Reading a minibinder interface on CheW

The target is the chemotaxis protein CheW from a Desulfobacteraceae bacterium. Its site is a largely hydrophobic surface of helices, strands and loops, edged with polar and charged side chains. The binder has 76 residues in three helices.

Target sequence: MNQKAFLIFSIDDLLYALSVMDVKHIIRSVAITPLSDAPDLMTGILNMGGSFIPVIDIRRQFNLSPKALQVSDRFIIADACGYTIAFIADTIEGVVELSREPLFGDLLPADIVSSTLFPDIEKFIVGVSQFNNRTVLIYDINTLFPEEEIRLATEALTTNQIEEPA

Starting design: QIKKWSIKSIKKRFQFKFLIDLQRYLQKSFNKNGGDIQPVVEEVKKELKKLAKIYSKELEAYLKSGGDDSVFLRLQ

Predicted complex (target, then binder):
């Protein structure tokens, strides 16, 4: 296990990093099957050789403007909260070794984390680093998305209720 | 109407909007200070306190209003 290697990707103007150990695949843009009544954060379903994977709307999670799927986009398939999920990035910048030493760890003082809005904010960011003079926040995939919604979406697809394959 | 029934999900959306703004302020301050981290820390601490206050008010307003999603767009 190489816990110092990170996948760096972009969404709009910002760089994000995830441990490469949590990333299963990176694939080209493919069609998403829409799913009515899906959890708020789900865009739909990705079919990878008969395996159905929920596609999580990372832009909605970050309150970014919606964006139509583009040919240049990439799907990141990752393990989150014990489930396999997918989400879409604008670009893949690469896999790099980053120092895990938080450069901006001092930016999250205790008085900020005691606020009503920001309890546990330090659990979302594993570290902060720089990549080509751009700030990169290193996220923990297990806190990046609401676990409850991932579980419900995944259970609906792998469910005790298997009416489609029938 | 069902799409706003998860208070945990709403709170997490506000937290991530805050993190996006923080990252933008970090980058802006870093560029302004020529890559020097010391002034960045002090500038971002000030902005962080201002943003926390704004976002706390917006979250309270959102919860009281019954969930008008336009609040999220105003924080861009």
């Amino acid at each position: 296990m190489n816990q110092k290697a990170f996948l760096i990707f972009s969404i709009d103007d910002l760089l994000y990093a995830l441990s490469v150990m949590d990333v299963k695949h990176i694939i080209r843009s493919v069609a998403i099957t829409p799913l009515s009544d899906a959890p708020d954060l789900m865009t739909g379903i990705l079919n990878m050789g008969g395996s159905f994977i929920p596609v999580i709307d990372i832009r909605r999670q970050f309150n970014l403007s919606p964006k139509a799927l583009q040919v240049s986009d990439r799907f990141i398939i990752a393990d989150a909260c014990g489930y396999t999920i997918a989400f879409i990035a604008d670009t893949i910048e690469g896999v790099v070794e980053l120092s895990r030493e938080p450069l901006f760890g001092d930016l999250l003082p205790a008085d900020i984390v005691s606020s009503t809005l920001f309890p546990d904010i330090e659990k979302f960011i594993v570290g902060v680093s720089q990549f080509n003079n751009r700030t990169v926040l290193i996220y923990d995939i297990n806190t990046l998305f609401p676990e409850e919604e991932i579980r419900l979406a995944t259970e609906a697809l792998t469910t005790n209720q298997i009416e489609e394959p029938a | 109407q069902i799409k706003k029934w998860s208070i945990k999900s709403i709170k997490k959306r506000f937290q991530f909007k805050f993190l996006i703004d923080l990252q933008r302020y970090l980058q802006k301050s870093f560029n302004k200070n020529g890559g020097d981290i010391q002034p960045v820390v002090e500038e971002v601490k000030k902005e962080l306190k201002k943003l926390a206050k704004i976002y706390s008010k917006e979250l309270e307003a959102y919860l009281k209003s019954g969930g008008d999603d336009s609040v999220f767009l105003r924080l861009q």

Binder helix 1 makes most of the initial contacts, running past target F124, F62 and L14 to the strand around T135. All structures and outcomes here are computed, not measured, with each effect judged by comparing predicted interfaces. Every mutant is made from the working design, the best so far, and compared with it. Substitutions always refer to the binder.

1. Problem: What does K3->R do in the binder's opening loop?

Solution: Predicted binding is about the same. Lysine only grazes target D40, while arginine rests against it, but this extra contact brings no evident benefit. The starting sequence remains the working design.

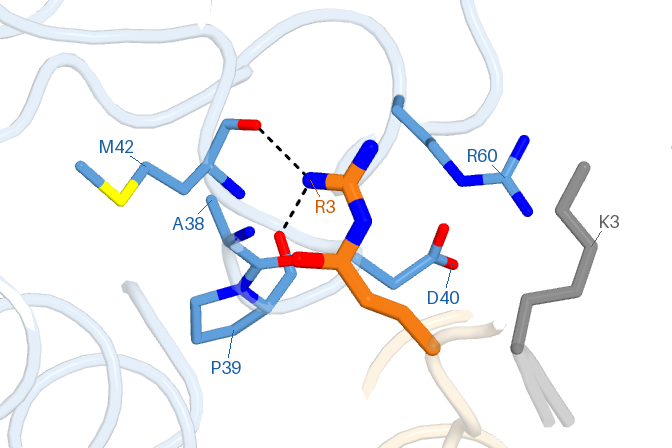
K3->R near target D40 and R60, with the old side chain gray, the new one orange and target residues blue. Only one of the repeated predictions is pictured each time, with dashes for its possible hydrogen bonds; the description keeps to bonds found in a majority of the models.

2. Problem: How does Q15->A in helix 1 affect the interface?

Solution: The modelled interface improves, and this becomes the working design. Glutamine hydrogen-bonds to the target's L117 backbone and touches F124. Alanine gives up that bond but sits against both F118 and F124. A small, nonpolar, helix-favoring residue probably suits these aromatic neighbors better.

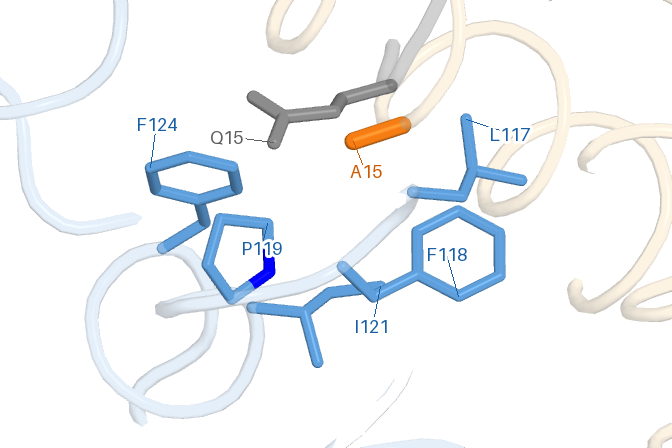
Q15->A among target L117, F118, I121 and F124.

3. Problem: What follows from combining K45->N and Y55->V in helix 2?

Solution: Predicted binding hardly changes, so neither is kept. Asparagine largely loses lysine's contact with target P109, while valine retains tyrosine's contact with F118 and adds L117. Both may be harmless, or their effects may cancel.

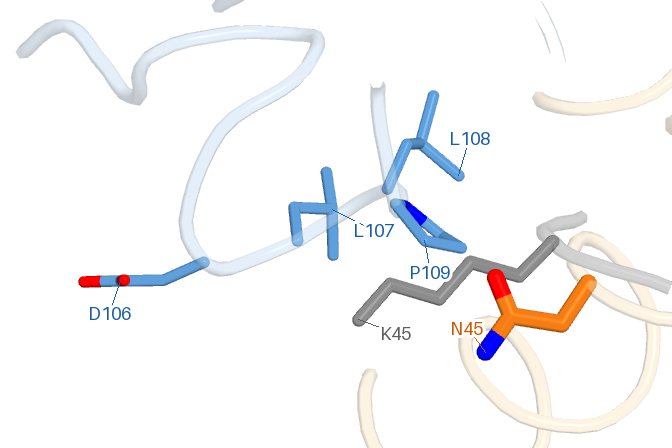
K45->N beside target L107 and P109.

4. Problem: Does F30->Y in helix 1 make a difference?

Solution: The modelled interface is about as good as before, and F30 stays. Tyrosine keeps the contact with target Q130, also touches N133 and hydrogen-bonds to it. At this polar edge, the new bond may merely replace one to water.

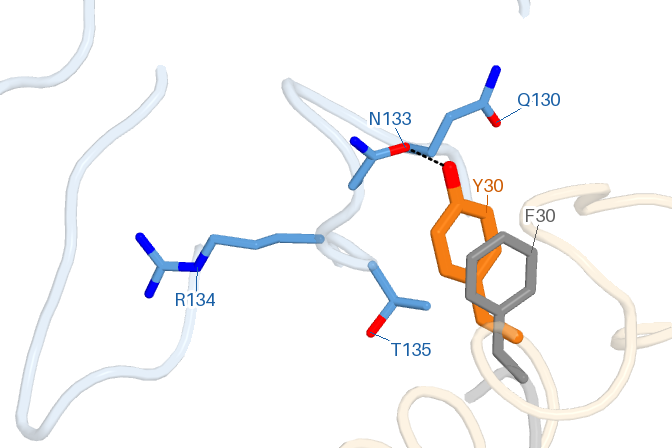
F30->Y near target Q130 and N133.

5. Problem: What is the effect of L19->V in helix 1?

Solution: Predicted binding is weaker, so L19 stays. Both residues contact target I121, F124 and I125, and valine also touches Y139, although binder F16 loses that contact. Shorter and less suited to helices, valine probably fills this hydrophobic patch less well.

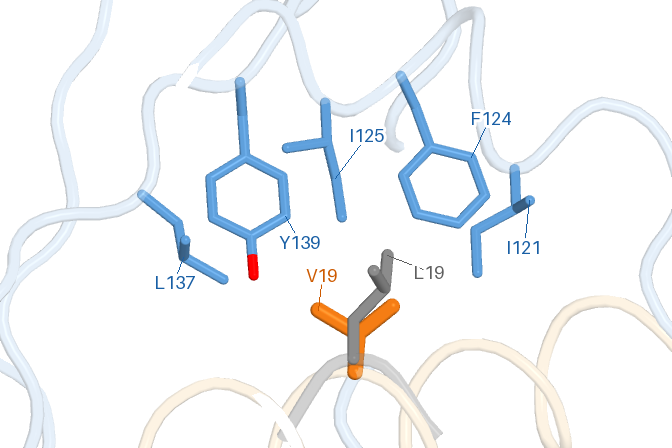
L19->V facing target I121, F124, I125 and Y139.

6. Problem: How does A52->E in helix 2 fare?

Solution: It leaves predicted binding essentially unchanged and is set aside. Alanine brushes target L117, whereas glutamate hydrogen-bonds to S115 and the T116 backbone. The cost of drawing a carboxylate out of water may offset those bonds.

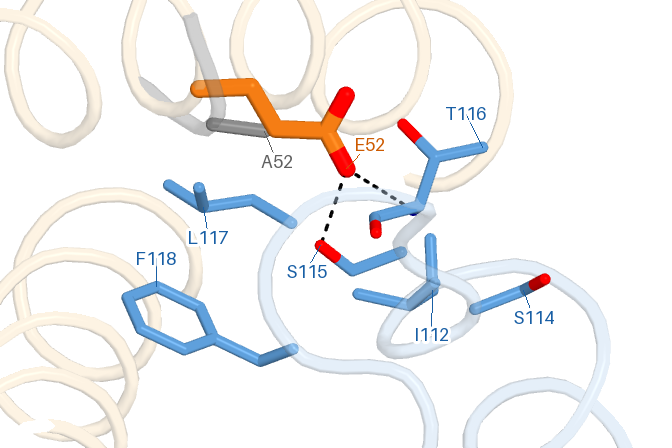
A52->E beside target S115, T116 and L117.

7. Problem: What happens with K45->Y in helix 2?

Solution: The modelled interface holds level, and K45 stays. Tyrosine preserves the contact with target P109 and adds I112. Together with mutant 3, this suggests that position 45 tolerates quite different side chains.

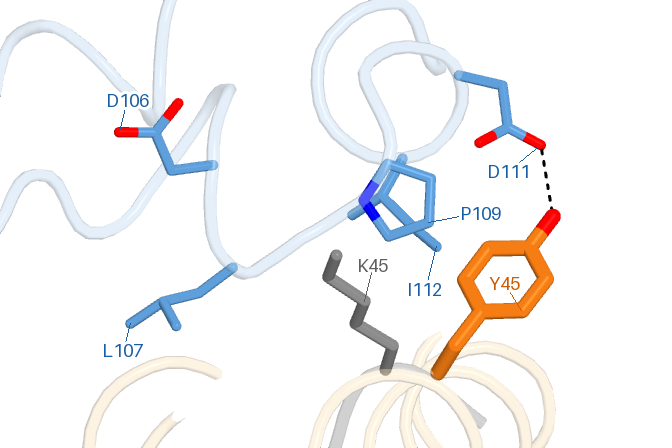
K45->Y near target P109 and I112.

8. Problem: What does F14->E do in helix 1?

Solution: Predicted binding is far weaker, with no reliable placement of the binder, so F14 stays. Phenylalanine only skims target F118, which cannot explain so large a loss. It may support the binder's own fold, or a charge may be poorly tolerated beside this hydrophobic loop.

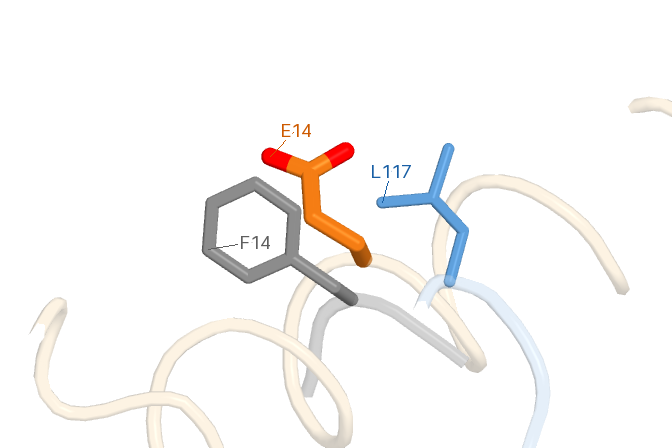
F14->E near target L117.

9. Problem: How do F18->I in helix 1 and L59->M in helix 2 act together?

Solution: Predicted binding is stronger, and the working design takes both. Isoleucine keeps phenylalanine's contacts with target F118 and I121, while methionine adds F118 to leucine's contact with L117. The binder shifts, bringing its L48 against target I121. The hydrophobic surfaces may fit better, but neither substitution can be credited alone.

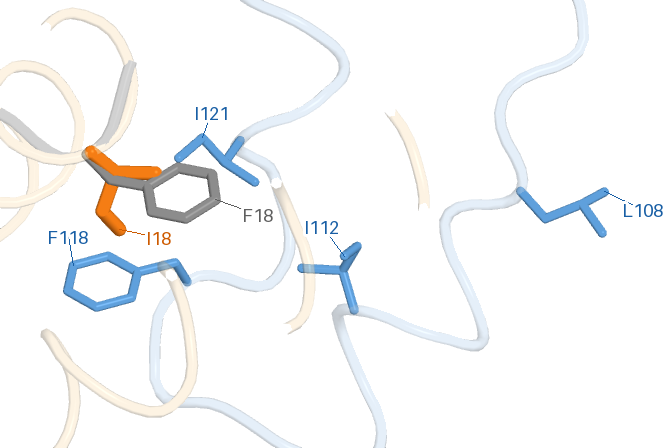
F18->I beside target F118 and I121.

10. Problem: Does V71->F in helix 3 alter the interface?

Solution: No real change in binding is predicted, and V71 stays. Neither side chain makes lasting contact with the target, so the larger hydrophobic surface apparently goes unused.

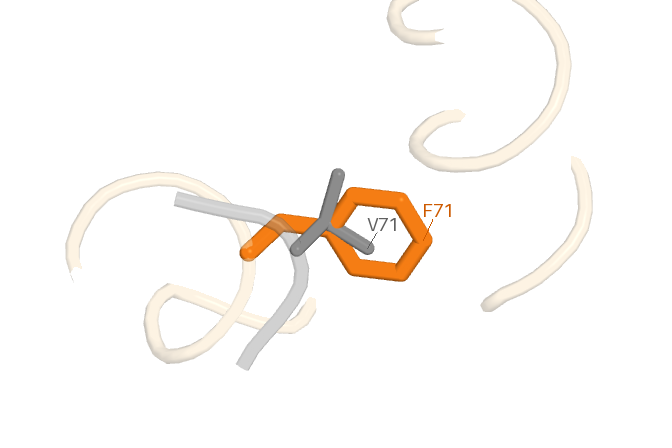
V71->F, with no target residue close enough to draw.

11. Problem: What comes of F72->K in helix 3?

Solution: The modelled interface deteriorates, so F72 stays. Phenylalanine lies against target N63, whereas lysine finds no consistent partner. The ring probably helps hold helix 3 against this target loop.

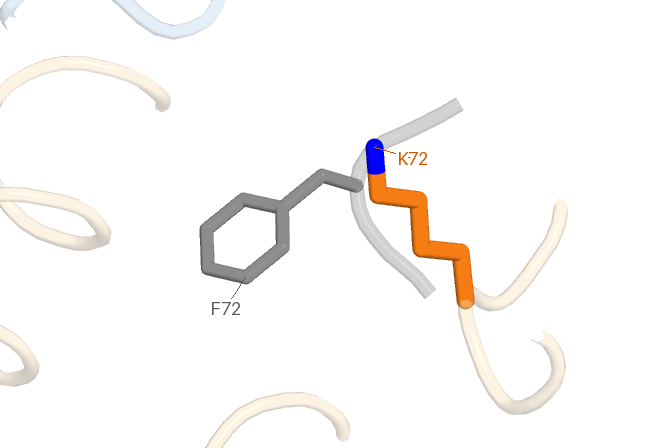
F72->K, with the old binder laid onto the new pose and no target residue close enough to draw.

12. Problem: How does the design respond to S56->P in helix 2?

Solution: Weaker binding is predicted, and S56 stays. Proline still touches target L117 but loses serine's hydrogen bond to its backbone. The binder moves, and its F14 and I18 lose contact with target F118. Both the missing bond and proline's tendency to distort helices could contribute.

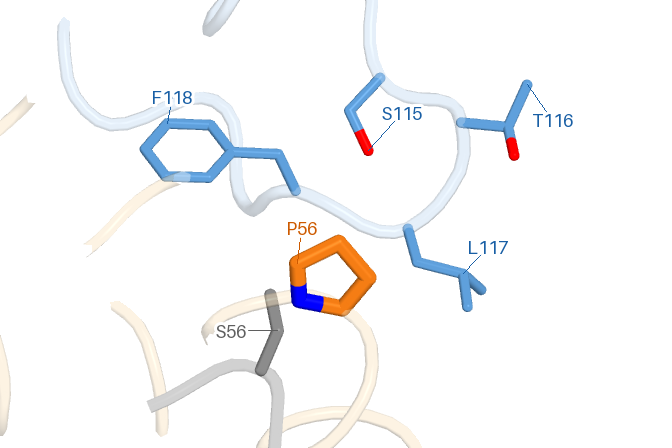
S56->P beside target L117 and F118.

13. Problem: What results from pairing F16->Y in helix 1 with S56->M in helix 2?

Solution: The modelled interface deteriorates, and both are dropped. Binder Y16 keeps phenylalanine's contacts with target Q61, F62, F124 and L144, adds Y139, and hydrogen-bonds to the T143 and L144 backbones. Methionine, like proline, touches target L117 without serine's hydrogen bond. That shared loss is suggestive, but burying tyrosine's hydroxyl could also be costly.

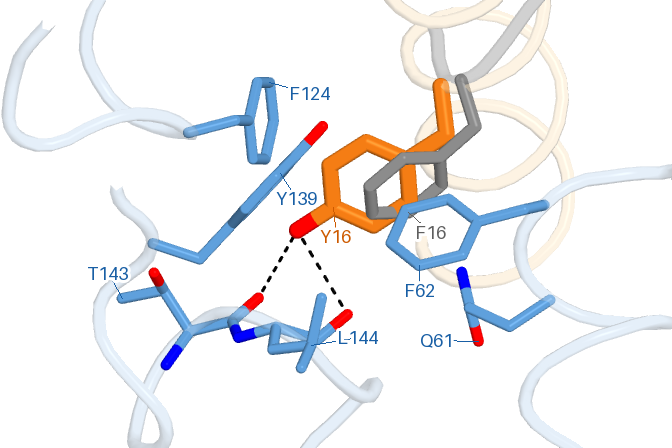
F16->Y among target F62, F124, Y139, T143 and L144.

14. Problem: What does K17->M do in helix 1?

Solution: Predicted binding is stronger, making this the working design. Lysine scarcely reaches target N63, while methionine settles against it. The binder repositions, and its W5 and R13 gain hydrogen bonds to target D40 and the R60 backbone, respectively. An uncharged side chain may let the helix sit more comfortably here.

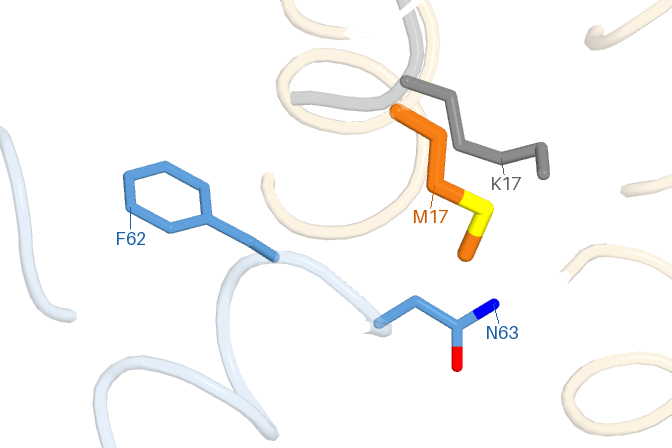
K17->M beside target F62 and N63.

15. Problem: What is the effect of R13->T in helix 1?

Solution: The modelled interface deteriorates, so R13 stays. Arginine hydrogen-bonds to target N63 and the R60 backbone, despite lying near R60's positive charge. Threonine makes only glancing contact with Q61. The lost bonds and poorer helix propensity probably outweigh any relief from repulsion.

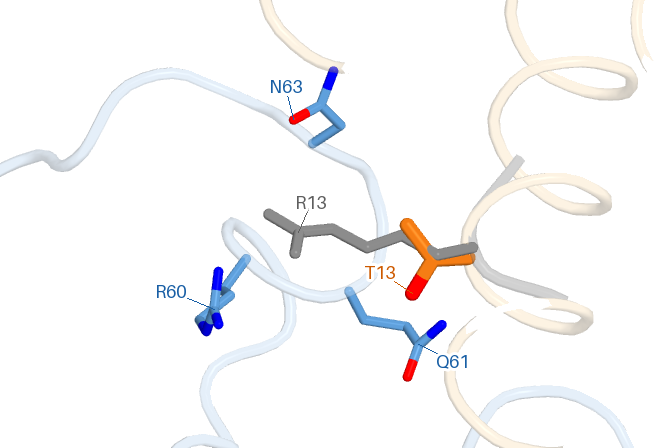
R13->T near target R60, Q61 and N63.

16. Problem: How do R24->W and F30->L in helix 1 fare together?

Solution: Predicted binding is much weaker, and neither is kept. Tryptophan touches target D13 and L14 but cannot replace arginine's salt bridge to D13. Leucine, like phenylalanine, contacts Q130. The broken salt bridge is the more obvious suspect, though the pairing prevents a firm assignment.

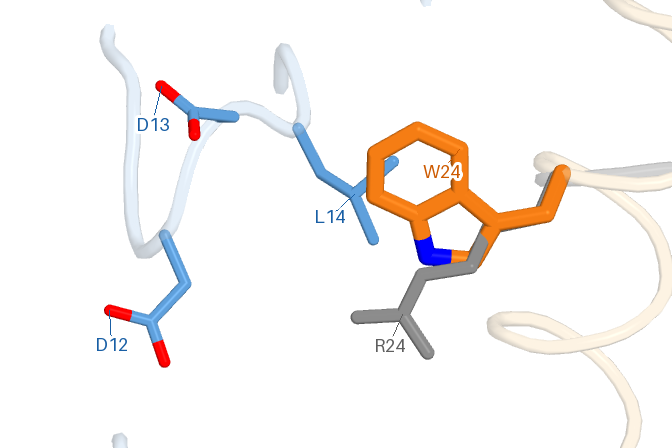
R24->W beside target D13 and L14.

17. Problem: What does reversing a charge with K12->D do in helix 1?

Solution: Predicted binding is weaker, so K12 stays. Both residues touch target F124, but aspartate trades lysine's hydrogen bond to the T143 backbone for a salt bridge with K123. Binder K8 also comes near that positive charge. Lysine's long reach to the backbone appears more valuable than the new pairing.

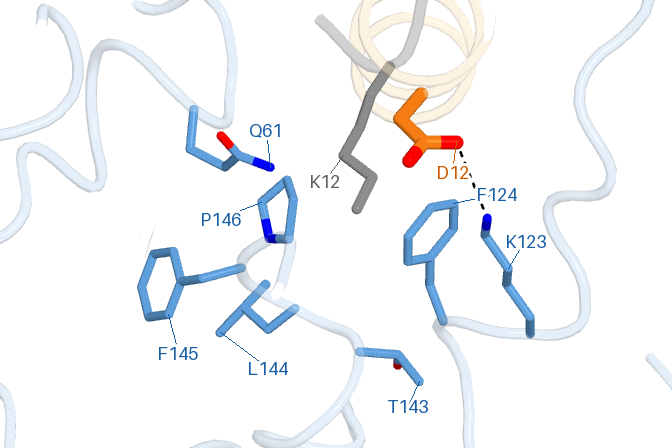
K12->D near target K123, F124 and T143.

18. Problem: What happens with I20->R in helix 1?

Solution: The modelled interface improves, and the working design takes R20. Isoleucine contacts target L14, Y16 and F62. Arginine keeps L14 and F62, adds L64, and hydrogen-bonds to the F62 and N63 backbones. Binder L75 and Q76 also gain contacts with this loop. Arginine's hydrocarbon stem probably preserves the packing while its tip reaches backbone carbonyls.

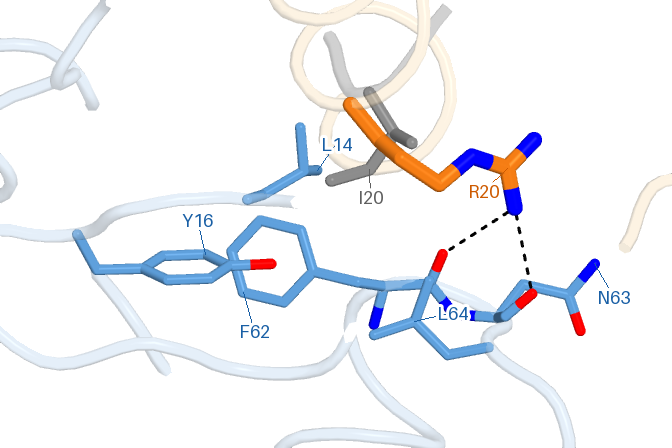
I20->R among target L14, F62, N63 and L64.

The best design overall is mutant 18, carrying Q15->A, K17->M, F18->I, I20->R and L59->M. Its predicted binding is far stronger than the starting design's, and its interface is modelled with confidence.

Final design: QIKKWSIKSIKKRFAFMILRDLQRYLQKSFNKNGGDIQPVVEEVKKELKKLAKIYSKEMEAYLKSGGDDSVFLRLQ

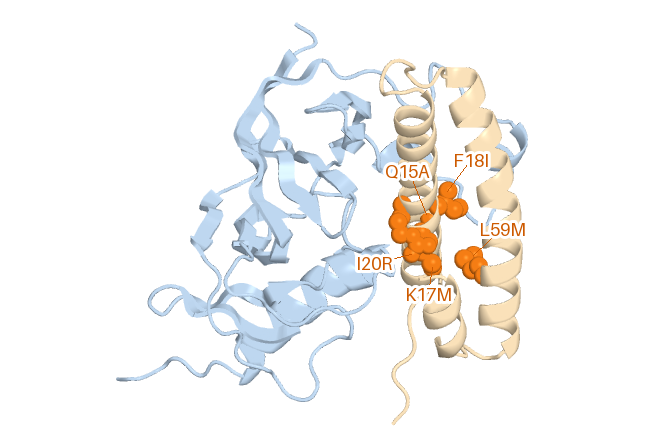
The final complex, with the target pale blue, the binder pale orange and side chains that differ from the start as orange spheres.

The predictions favor a binder whose first helix lays a nonpolar face over target F62, F118, I121, F124 and I125. That face has a small alanine at 15, phenylalanine at 14 and 16, and leucine rather than valine at 19. Binder I18 and M59, supported only as a pair, meet target F118.

Around this core, the predictions favor long side chains that reach the target's backbone: binder K12 toward T143, and R20 toward F62 and N63. Binder M17 and F72 supply uncharged packing against target N63. Arginine is preferred to threonine at 13, although its hydrogen bonds do not persist in the final model. Binder R24, paired with target D13, and S56 look worth retaining, with less clear-cut evidence. Binder Q23 and Q27 bond to the backbone at target T135 but remain untested.

The predictions disfavor acidic residues at binder positions 12 and 14, proline at 56 and lysine at 72. Positions 3, 45, 52 and 71 accept the substitutions tried without benefit, as does position 30 with tyrosine, so an added contact alone is no reason to expect stronger binding.